# Mutating a nanobody against a Burkholderiaceae surface antigen domain-containing protein

Target, the surface antigen domain-containing protein: MLPRPSDPTASPVRPALRAAVTGALGAALLFAAAAPAQAYFDNYLSGTIIGTLNDKEGASLAKSVRTALNDTADGKTVEWTFPAAGRRQQIDGTITPIESKTDKGQPCRRLKSDLKRGSAEEHWSGWFCKQSNGQWKSRQVAD

Starting nanobody binder, numbered sequentially along the chain: EVQLVESGGGVVQPGGSLRLSCVASRIISDLGFTAWYRQTPGNQRDWLATIFRDGLEFYADSVKGRFTVSRDNAKNTVYLQMNSLRPEDTALYYCRDFGRYYWGQGTLVTVSS

Predicted starting complex, target first:
Amino acid sequence: MLPRPSDPTASPVRPALRAAVTGALGAALLFAAAAPAQAYFDNYLSGTIIGTLNDKEGASLAKSVRTALNDTADGKTVEWTFPAAGRRQQIDGTITPIESKTDKGQPCRRLKSDLKRGSAEEHWSGWFCKQSNGQWKSRQVAD
Amino acid sequence: EVQLVESGGGVVQPGGSLRLSCVASRIISDLGFTAWYRQTPGNQRDWLATIFRDGLEFYADSVKGRFTVSRDNAKNTVYLQMNSLRPEDTALYYCRDFGRYYWGQGTLVTVSS
């Protein structure tokens, strides 16, 4: 028991370690990919607010856009706020229909929106036209 | 594990068209809010278009009138139709579902004269 001149006690671990290294080559590739992937996802997203929404934020925004399209008079503003949650900062927004007309037999409305999240600020506008099934679709409308 | 798979990239001449596809790898993961992005070397991914669950569509100014996002819920697929392609549209294109999906590998679009 005293000095073990070449205790193979480490031998049973070596096959598992090499199998774990082979499986860990797969898992290490996954772990290495996860670390670069985490930095990749976080650092490579655009600074745009609309491009970084999560599912709940997007669903809430879509509801407010539908309110603007269906229920809001031209020149009147729908205010929208999505509260902070965890590390995600609050989003403040406005959605204003600024023009309505019939185009190609469809009711169409032009929306203007301003979004803010932290120091980020985003402005967009676009035309939406009501389809025969009642859904609004984005398309170009001649000004 | 559910992944998004982008396809439909390729080489096209300026003025040409391509249609990209984004599909979930498992049927139990319906696509929710889906967005398209593109990335050139050394730059952040630029948002291009979003299609919401209810069919609302948003576009970046750089692609309005040229790109159209659409969805086919029966195929669990979102498309990006790209028309009037320009050399500056050369990029790696990604889709993202706003649920719990990770980025896919992307699909390369090359617009070369």
């Amino acid at each position: 028991m005293l000095p073990r001149p070449s205790d193979p006690t480490a031998s049973p671990v070596r096959p598992a370690l090499r199998a774990a290294v082979t499986g860990a080559l797969g898992a290490a590739l996954l772990f290495a990919a996860a670390a670069p992937a985490q930095a990749y996802f976080d650092n490579y997203l655009s600074g745009t607010i609309i491009g970084t929404l999560n599912d709940k934020e997007g669903a809430s925004l879509a509801k407010s856009v539908r309110t603007a399209l269906n229920d809001t008079a031209d020149g009147k503003t729908v205010e929208w706020t999505f509260p902070a949650a965890g590390r995600r900062q609050q989003i403040d927004g406005t959605i204003t229909p600024i023009e309505s007309k019939t185009d190609k037999g469809q009711p169409c409305r032009r929306l203007k929106s301003d979004l803010k999240r932290g120091s980020a600020e985003e402005h967009w506008s676009g035309w939406f036209c009501k389809q025969s099934n009642g859904q609004w679709k984005s398309r170009q409308v001649a000004d | 594990e559910v992944q998004l798979v982008e396809s439909g990239g390729g080489v096209v001449q300026p003025g040409g068209s391509l249609r990209l596809s984004c599909v979930a790898s498992r049927i139990i993961s319906d696509l929710g809010f889906t967005a398209w992005y593109r990335q050139t070397p050394g730059n952040q991914r630029d948002w291009l278009a979003t299609i919401f669950r209810d069919g609302l569509e948003f576009y970046a100014d750089s692609v309005k009138g040229r790109f159209t996002v659409s969805r086919d819920n029966a195929k669990n697929t979102v498309y990006l139709q790209m028309n009037s392609l320009r050399p500056e549209d050369t990029a790696l294109y990604y889709c993202r579902d706003f649920g719990r999906y990770y980025w896919g590998q992307g699909t390369l679009v090359t617009v070369s004269s």

All structures and binding outcomes here are predictions from modeled complexes, not measurements.

## Leu56Ile/Glu57Gln

The Leu56Ile/Glu57Gln variant is predicted to perform worse than the starting design, which remains the template. In the binder's CDR2, Leu56 packs against target Ala62, Val65 and Phe128, and Glu57 against target Ser138. The variant has no reliable pose, so its contacts can't tell us which mutation is responsible.

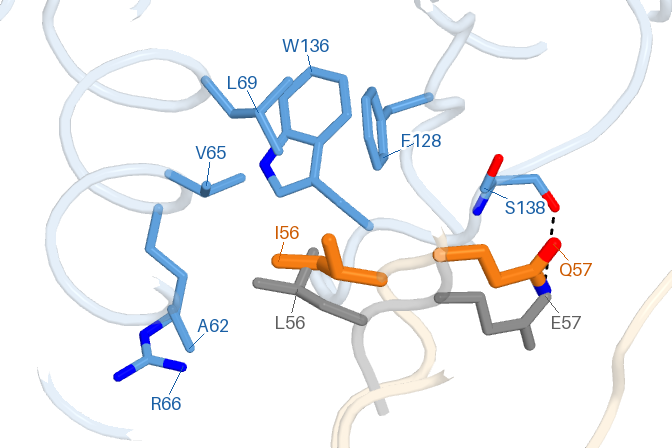
Leu56Ile/Glu57Gln near target Ala62, Val65, Phe128 and Ser138, with old side chains gray, new ones orange and target residues blue. Only one of the repeated predictions is pictured each time, with dashes for its possible hydrogen bonds; a bond that most other predictions lack is treated as absent in the text.

## Gly32Thr/Phe52Leu

Introducing Gly32Thr/Phe52Leu raises predicted affinity, and this becomes the template. In CDR1, Thr32 grazes target Asp55, where glycine had no stable contact. In CDR2, the smaller Leu52 keeps target Ala62 and trades Leu61 for Gly58. The pose shifts, bringing binder Phe98 against target Thr52. Leucine may fit this helical surface better, but neither mutation is tested alone.

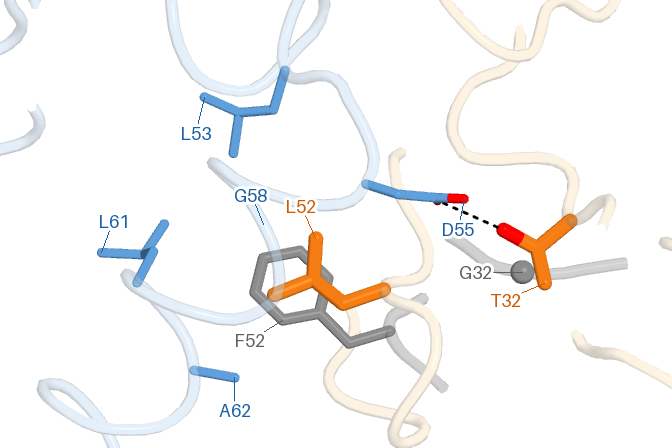
Gly32Thr/Phe52Leu with target Asp55, Gly58, Leu61 and Ala62.

## Leu56Ile

Leu56Ile in the binder is expected to lower affinity, so we keep leucine. Isoleucine reaches the same target residues, Ala62, Val65 and Phe128, though the pose moves. Both side chains are hydrophobic, so I suspect shape: isoleucine branches closer to the backbone and may sit less comfortably here.

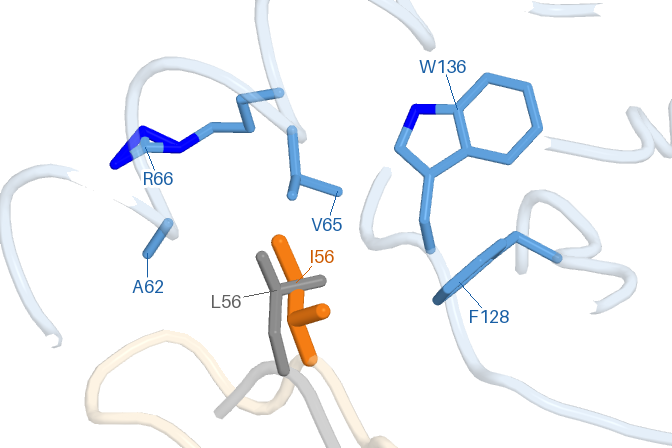
Leu56Ile with target Ala62, Val65 and Phe128.

## Thr50Asn

Against the target, the Thr50Asn variant is predicted to outperform the template and replaces it. Either residue at this CDR2 position hydrogen-bonds to the backbone of target Ile50. As the pose shifts, binder Tyr59 gains contact with target Ser138, while binder Phe98 leaves target Gly51. The longer amide may hold the bond in a geometry that better suits the surrounding interface.

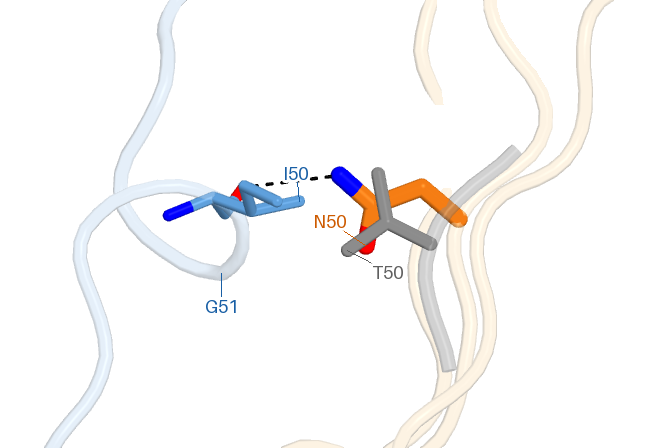
Thr50Asn with target Ile50 and Gly51.

## Arg53Pro

Introducing Arg53Pro lowers predicted affinity, and the template stays. Arg53 in CDR2 forms a salt bridge with target Asp55, whereas proline makes no lasting contact. Binder Phe33 meets target Gly58 in the shifted pose, but that apparently can't replace the charge pair.

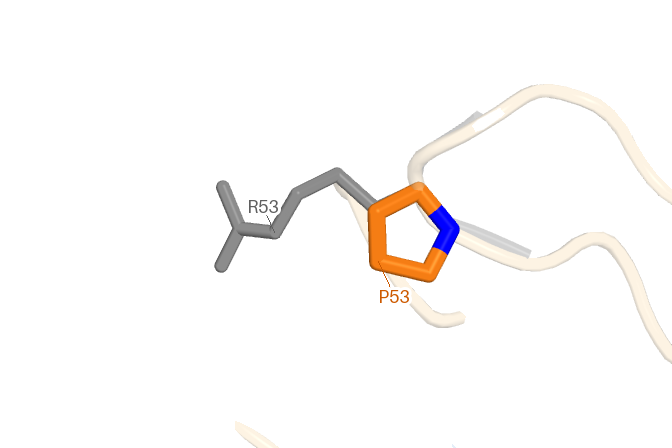
Arg53Pro, with the old binder overlaid on the new pose and no target residue near enough to draw.

## Arg53Leu

Arg53Leu is expected to lower affinity sharply and is dropped. Leucine also loses the bridge to target Asp55, so the missing charge is the likely common cause. The pose shifts again: binder Gln44 swaps its hydrogen bond to target Ser46 for packing, and binder Phe58 loses target Leu61. These extra losses may explain the larger penalty.

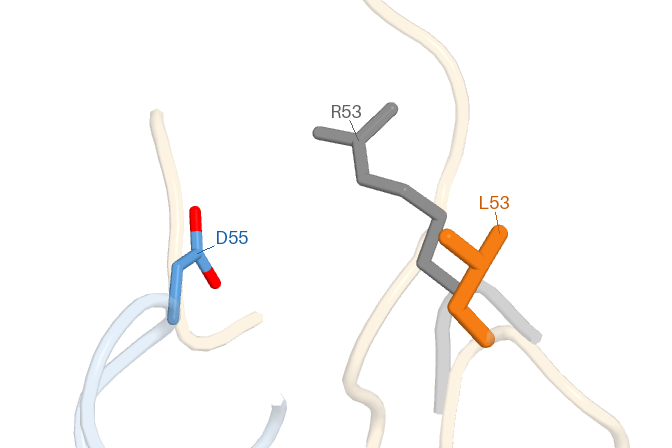
Arg53Leu with target Asp55.

## Asn50Gly/Phe58His

The Asn50Gly/Phe58His variant is predicted to perform far worse than the template and is discarded. Phe58 in CDR2 normally nestles among target Ile50, Leu61, Val65, Trp124 and Phe128, a hydrophobic patch spanning helices and strands.

The variant adopts a different pose, with the more polar His58 hydrogen-bonding to target Tyr44 and packing against Glu122 and Trp124. Gly50 loses the bond to target Ile50 and only brushes Tyr44. Either mutation could drive the decline.

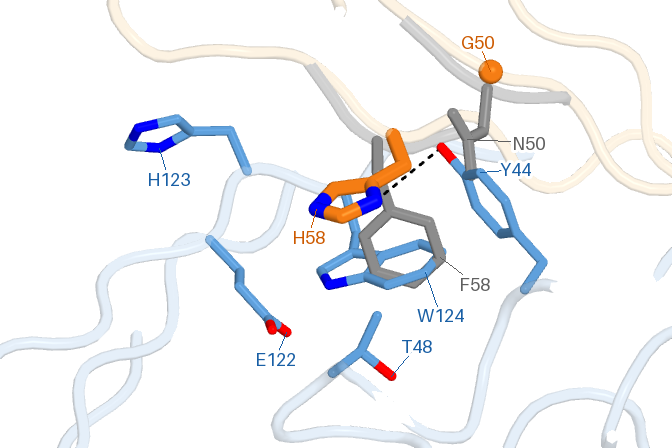
Asn50Gly/Phe58His near target Tyr44, Glu122 and Trp124, with the old binder overlaid on the new pose.

## Phe58Ile

Introducing Phe58Ile greatly lowers predicted affinity, so phenylalanine stays. No dependable pose emerges, leaving no new contacts to interpret. Since isoleucine is also hydrophobic, my inference is that the patch around target Trp124 and Phe128 needs phenylalanine's broad, nonpolar ring.

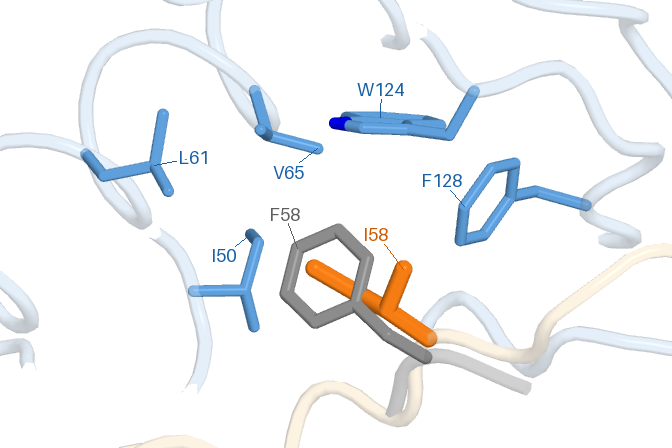
Phe58Ile with target Ile50, Leu61, Val65, Trp124 and Phe128.

## Phe33Ser

Phe33Ser is expected to raise affinity, making it the new template. Phe33 in CDR1 lies against target loop residues Leu53 and Asn54, while serine just skims Asp55. Meanwhile, binder Arg96 gains a hydrogen bond to the backbone of target Gly51. Removing the bulky ring may let CDR3 settle against the target.

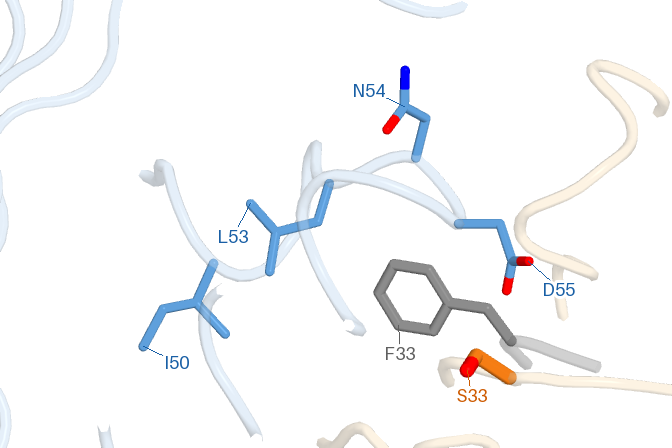
Phe33Ser with target Leu53, Asn54 and Asp55.

## Tyr101Arg

The Tyr101Arg variant is predicted to perform about on par with the template and isn't adopted. Tyr101 in CDR3 only grazes target Phe41 and Arg88. Arg101 makes a backbone-to-backbone hydrogen bond with Phe41, but the pose shifts and binder Phe58 loses target Ile50. The gain and loss may cancel.

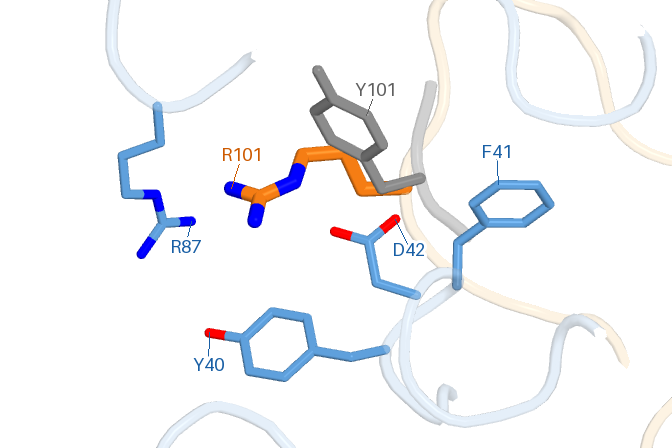
Tyr101Arg near target Tyr40 and Phe41, with the old binder overlaid on the new pose.

## Leu56Tyr

Introducing Leu56Tyr lowers predicted affinity, so the template is unchanged. Tyrosine keeps target Ala62, Val65 and Phe128 and adds Arg66 and Leu69. The contacts alone don't explain the decline. Taken with the isoleucine result, it suggests that leucine's shape matters more than extra reach.

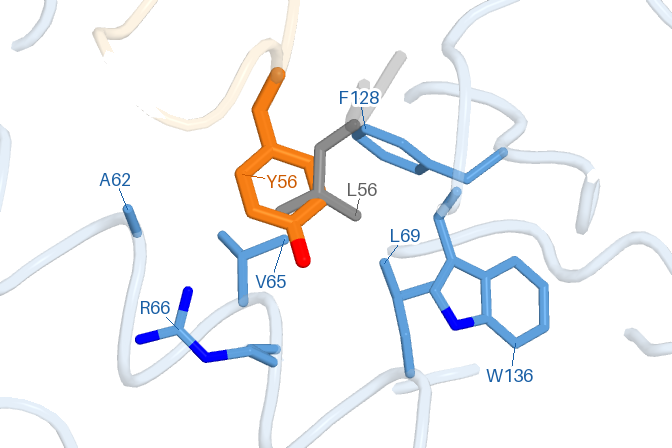
Leu56Tyr with target Ala62, Val65, Arg66, Leu69 and Phe128.

## Glu57Arg

Glu57Arg is expected to lower affinity and is left behind. In this template, Glu57 packs against Lys137 on a target strand and forms a salt bridge with it. Arginine makes only glancing contact with target Phe128, Lys137 and Ser138. Reversing the charge probably turns attraction into repulsion.

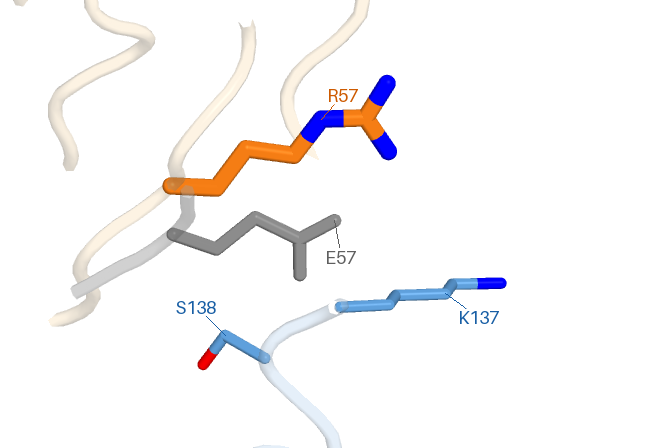
Glu57Arg with target Lys137 and Ser138.

## Phe98Tyr

The Phe98Tyr variant is predicted to roughly match the template, which we keep. This CDR3 ring stays against target Leu53 and Asn54 but exchanges Asp55 for Thr52. In the shifted pose, binder Ser33 hydrogen-bonds to the target's Leu53 backbone, and binder Thr32 and Ala35 gain packing. However, binder Arg96 loses its bonds to the target backbone at Gly51 and Leu53, so it looks like an even trade.

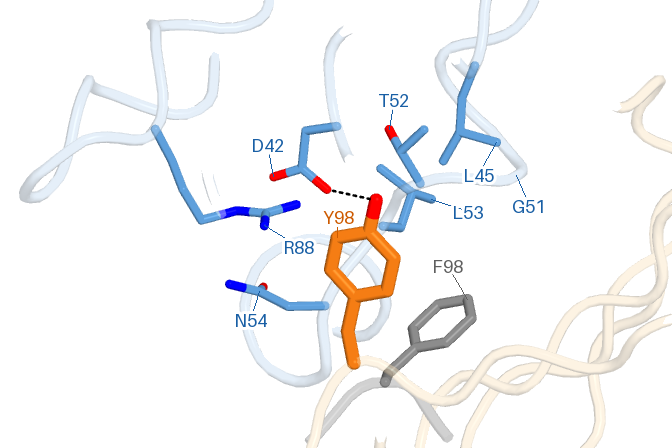
Phe98Tyr with target Thr52, Leu53 and Asn54.

## Tyr101Met

Introducing Tyr101Met leaves predicted affinity about the same, and tyrosine is retained. Methionine gives up the faint contacts with target Phe41 and Arg88 and finds no steady partner. With arginine also tolerated, this side chain seems to contribute little.

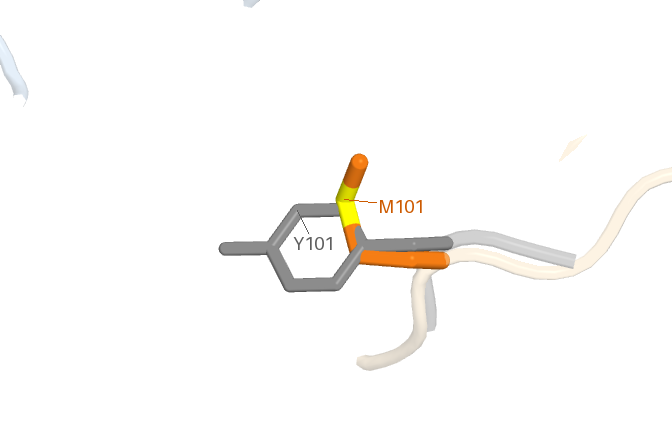
Tyr101Met, with the old binder overlaid on the new pose and no target residue near enough to draw.

## Tyr59Lys/Tyr101Arg

Tyr59Lys/Tyr101Arg is expected to lower affinity, so the template stands. Tyr59 in CDR2 packs against target Ser138, whereas Lys59 hydrogen-bonds through its backbone to target Trp124. Binder Glu57 gains Ser138 but loses its salt bridge to target Lys137. Arg101 packs against target Tyr40 and again bonds to the Phe41 backbone.

Because Tyr101Arg alone is roughly neutral, Tyr59Lys is the likelier cause, perhaps because its positive charge disturbs the neighboring bridge.

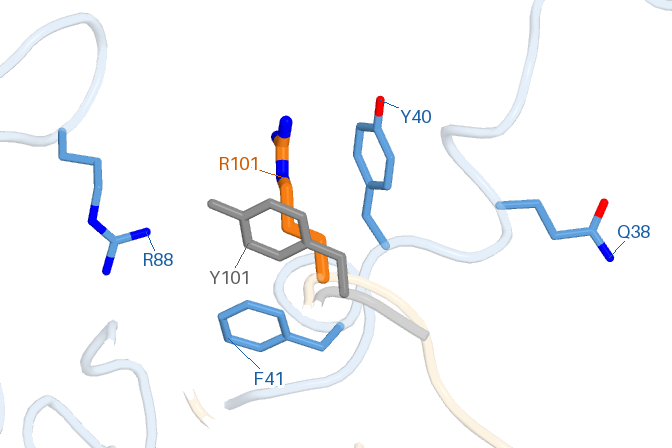
The Tyr101Arg mutation with target Tyr40, Phe41 and Arg88.

## Arg96Tyr

The Arg96Tyr variant is predicted to perform worse than the template and isn't kept. Arg96 in CDR3 packs against target Phe41 and hydrogen-bonds to the backbone at Gly51 and Leu53. Tyrosine instead rests on target Pro8, and binder Phe98 loses target Asp55. New contacts, including a bond from binder Ser33 to target Asp55, don't appear to compensate. Arginine's reach and multiple hydrogen-bond donors likely suit this stretch of backbone.

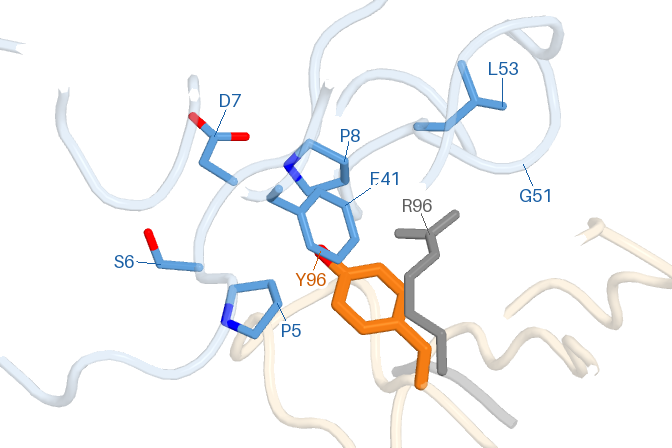
Arg96Tyr with target Pro8, Phe41, Gly51 and Leu53.

## The overall best design

The best design carries Gly32Thr/Phe33Ser/Thr50Asn/Phe52Leu. It is predicted to bind far better than the starting nanobody, with a confidently modeled interface.

Final sequence: EVQLVESGGGVVQPGGSLRLSCVASRIISDLTSTAWYRQTPGNQRDWLANILRDGLEFYADSVKGRFTVSRDNAKNTVYLQMNSLRPEDTALYYCRDFGRYYWGQGTLVTVSS

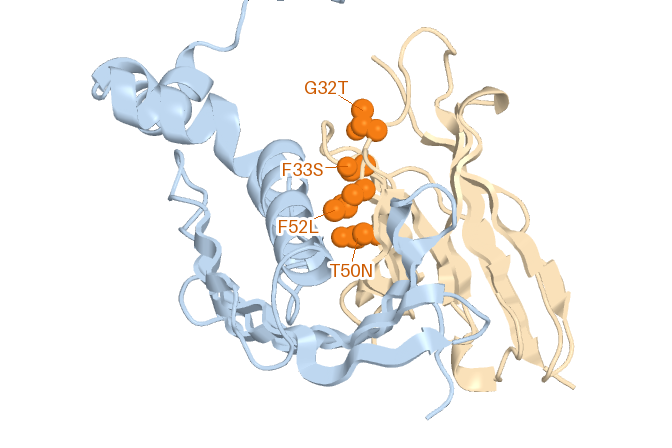
The final complex, with the target pale blue, the binder pale orange and side chains that differ from the start as orange spheres.

## What this target wants from a binder

The predictions favor a closely fitted hydrophobic center: binder Phe58 among target Ile50, Val65, Trp124 and Phe128, with binder Leu56 beside it on Ala62, Val65 and Phe128. Around that, they favor complementary charges, with binder Arg53 facing target Asp55 and binder Glu57 facing target Lys137. Binder Asp54 also pairs with target Arg66, though it is never varied.

The target backbone at Ile50, Gly51 and Leu53 is well served by the binder's polar Asn50 and Arg96. A small serine is preferred over phenylalanine at binder position 33, while Thr32 and Leu52 are supported only as a pair. Position 98 accepts phenylalanine or tyrosine, and 101 is permissive. Binder framework residues Tyr37, Gln44, Arg45, Trp47, Lys64 and Trp103 also contact the target but remain untested.

The modeling argues against reshaping binder Leu56, replacing the Phe58 ring, removing either arginine at 53 or 96, or placing positive charge at 57 and probably 59. Extra contacts alone are no guarantee of better predicted binding.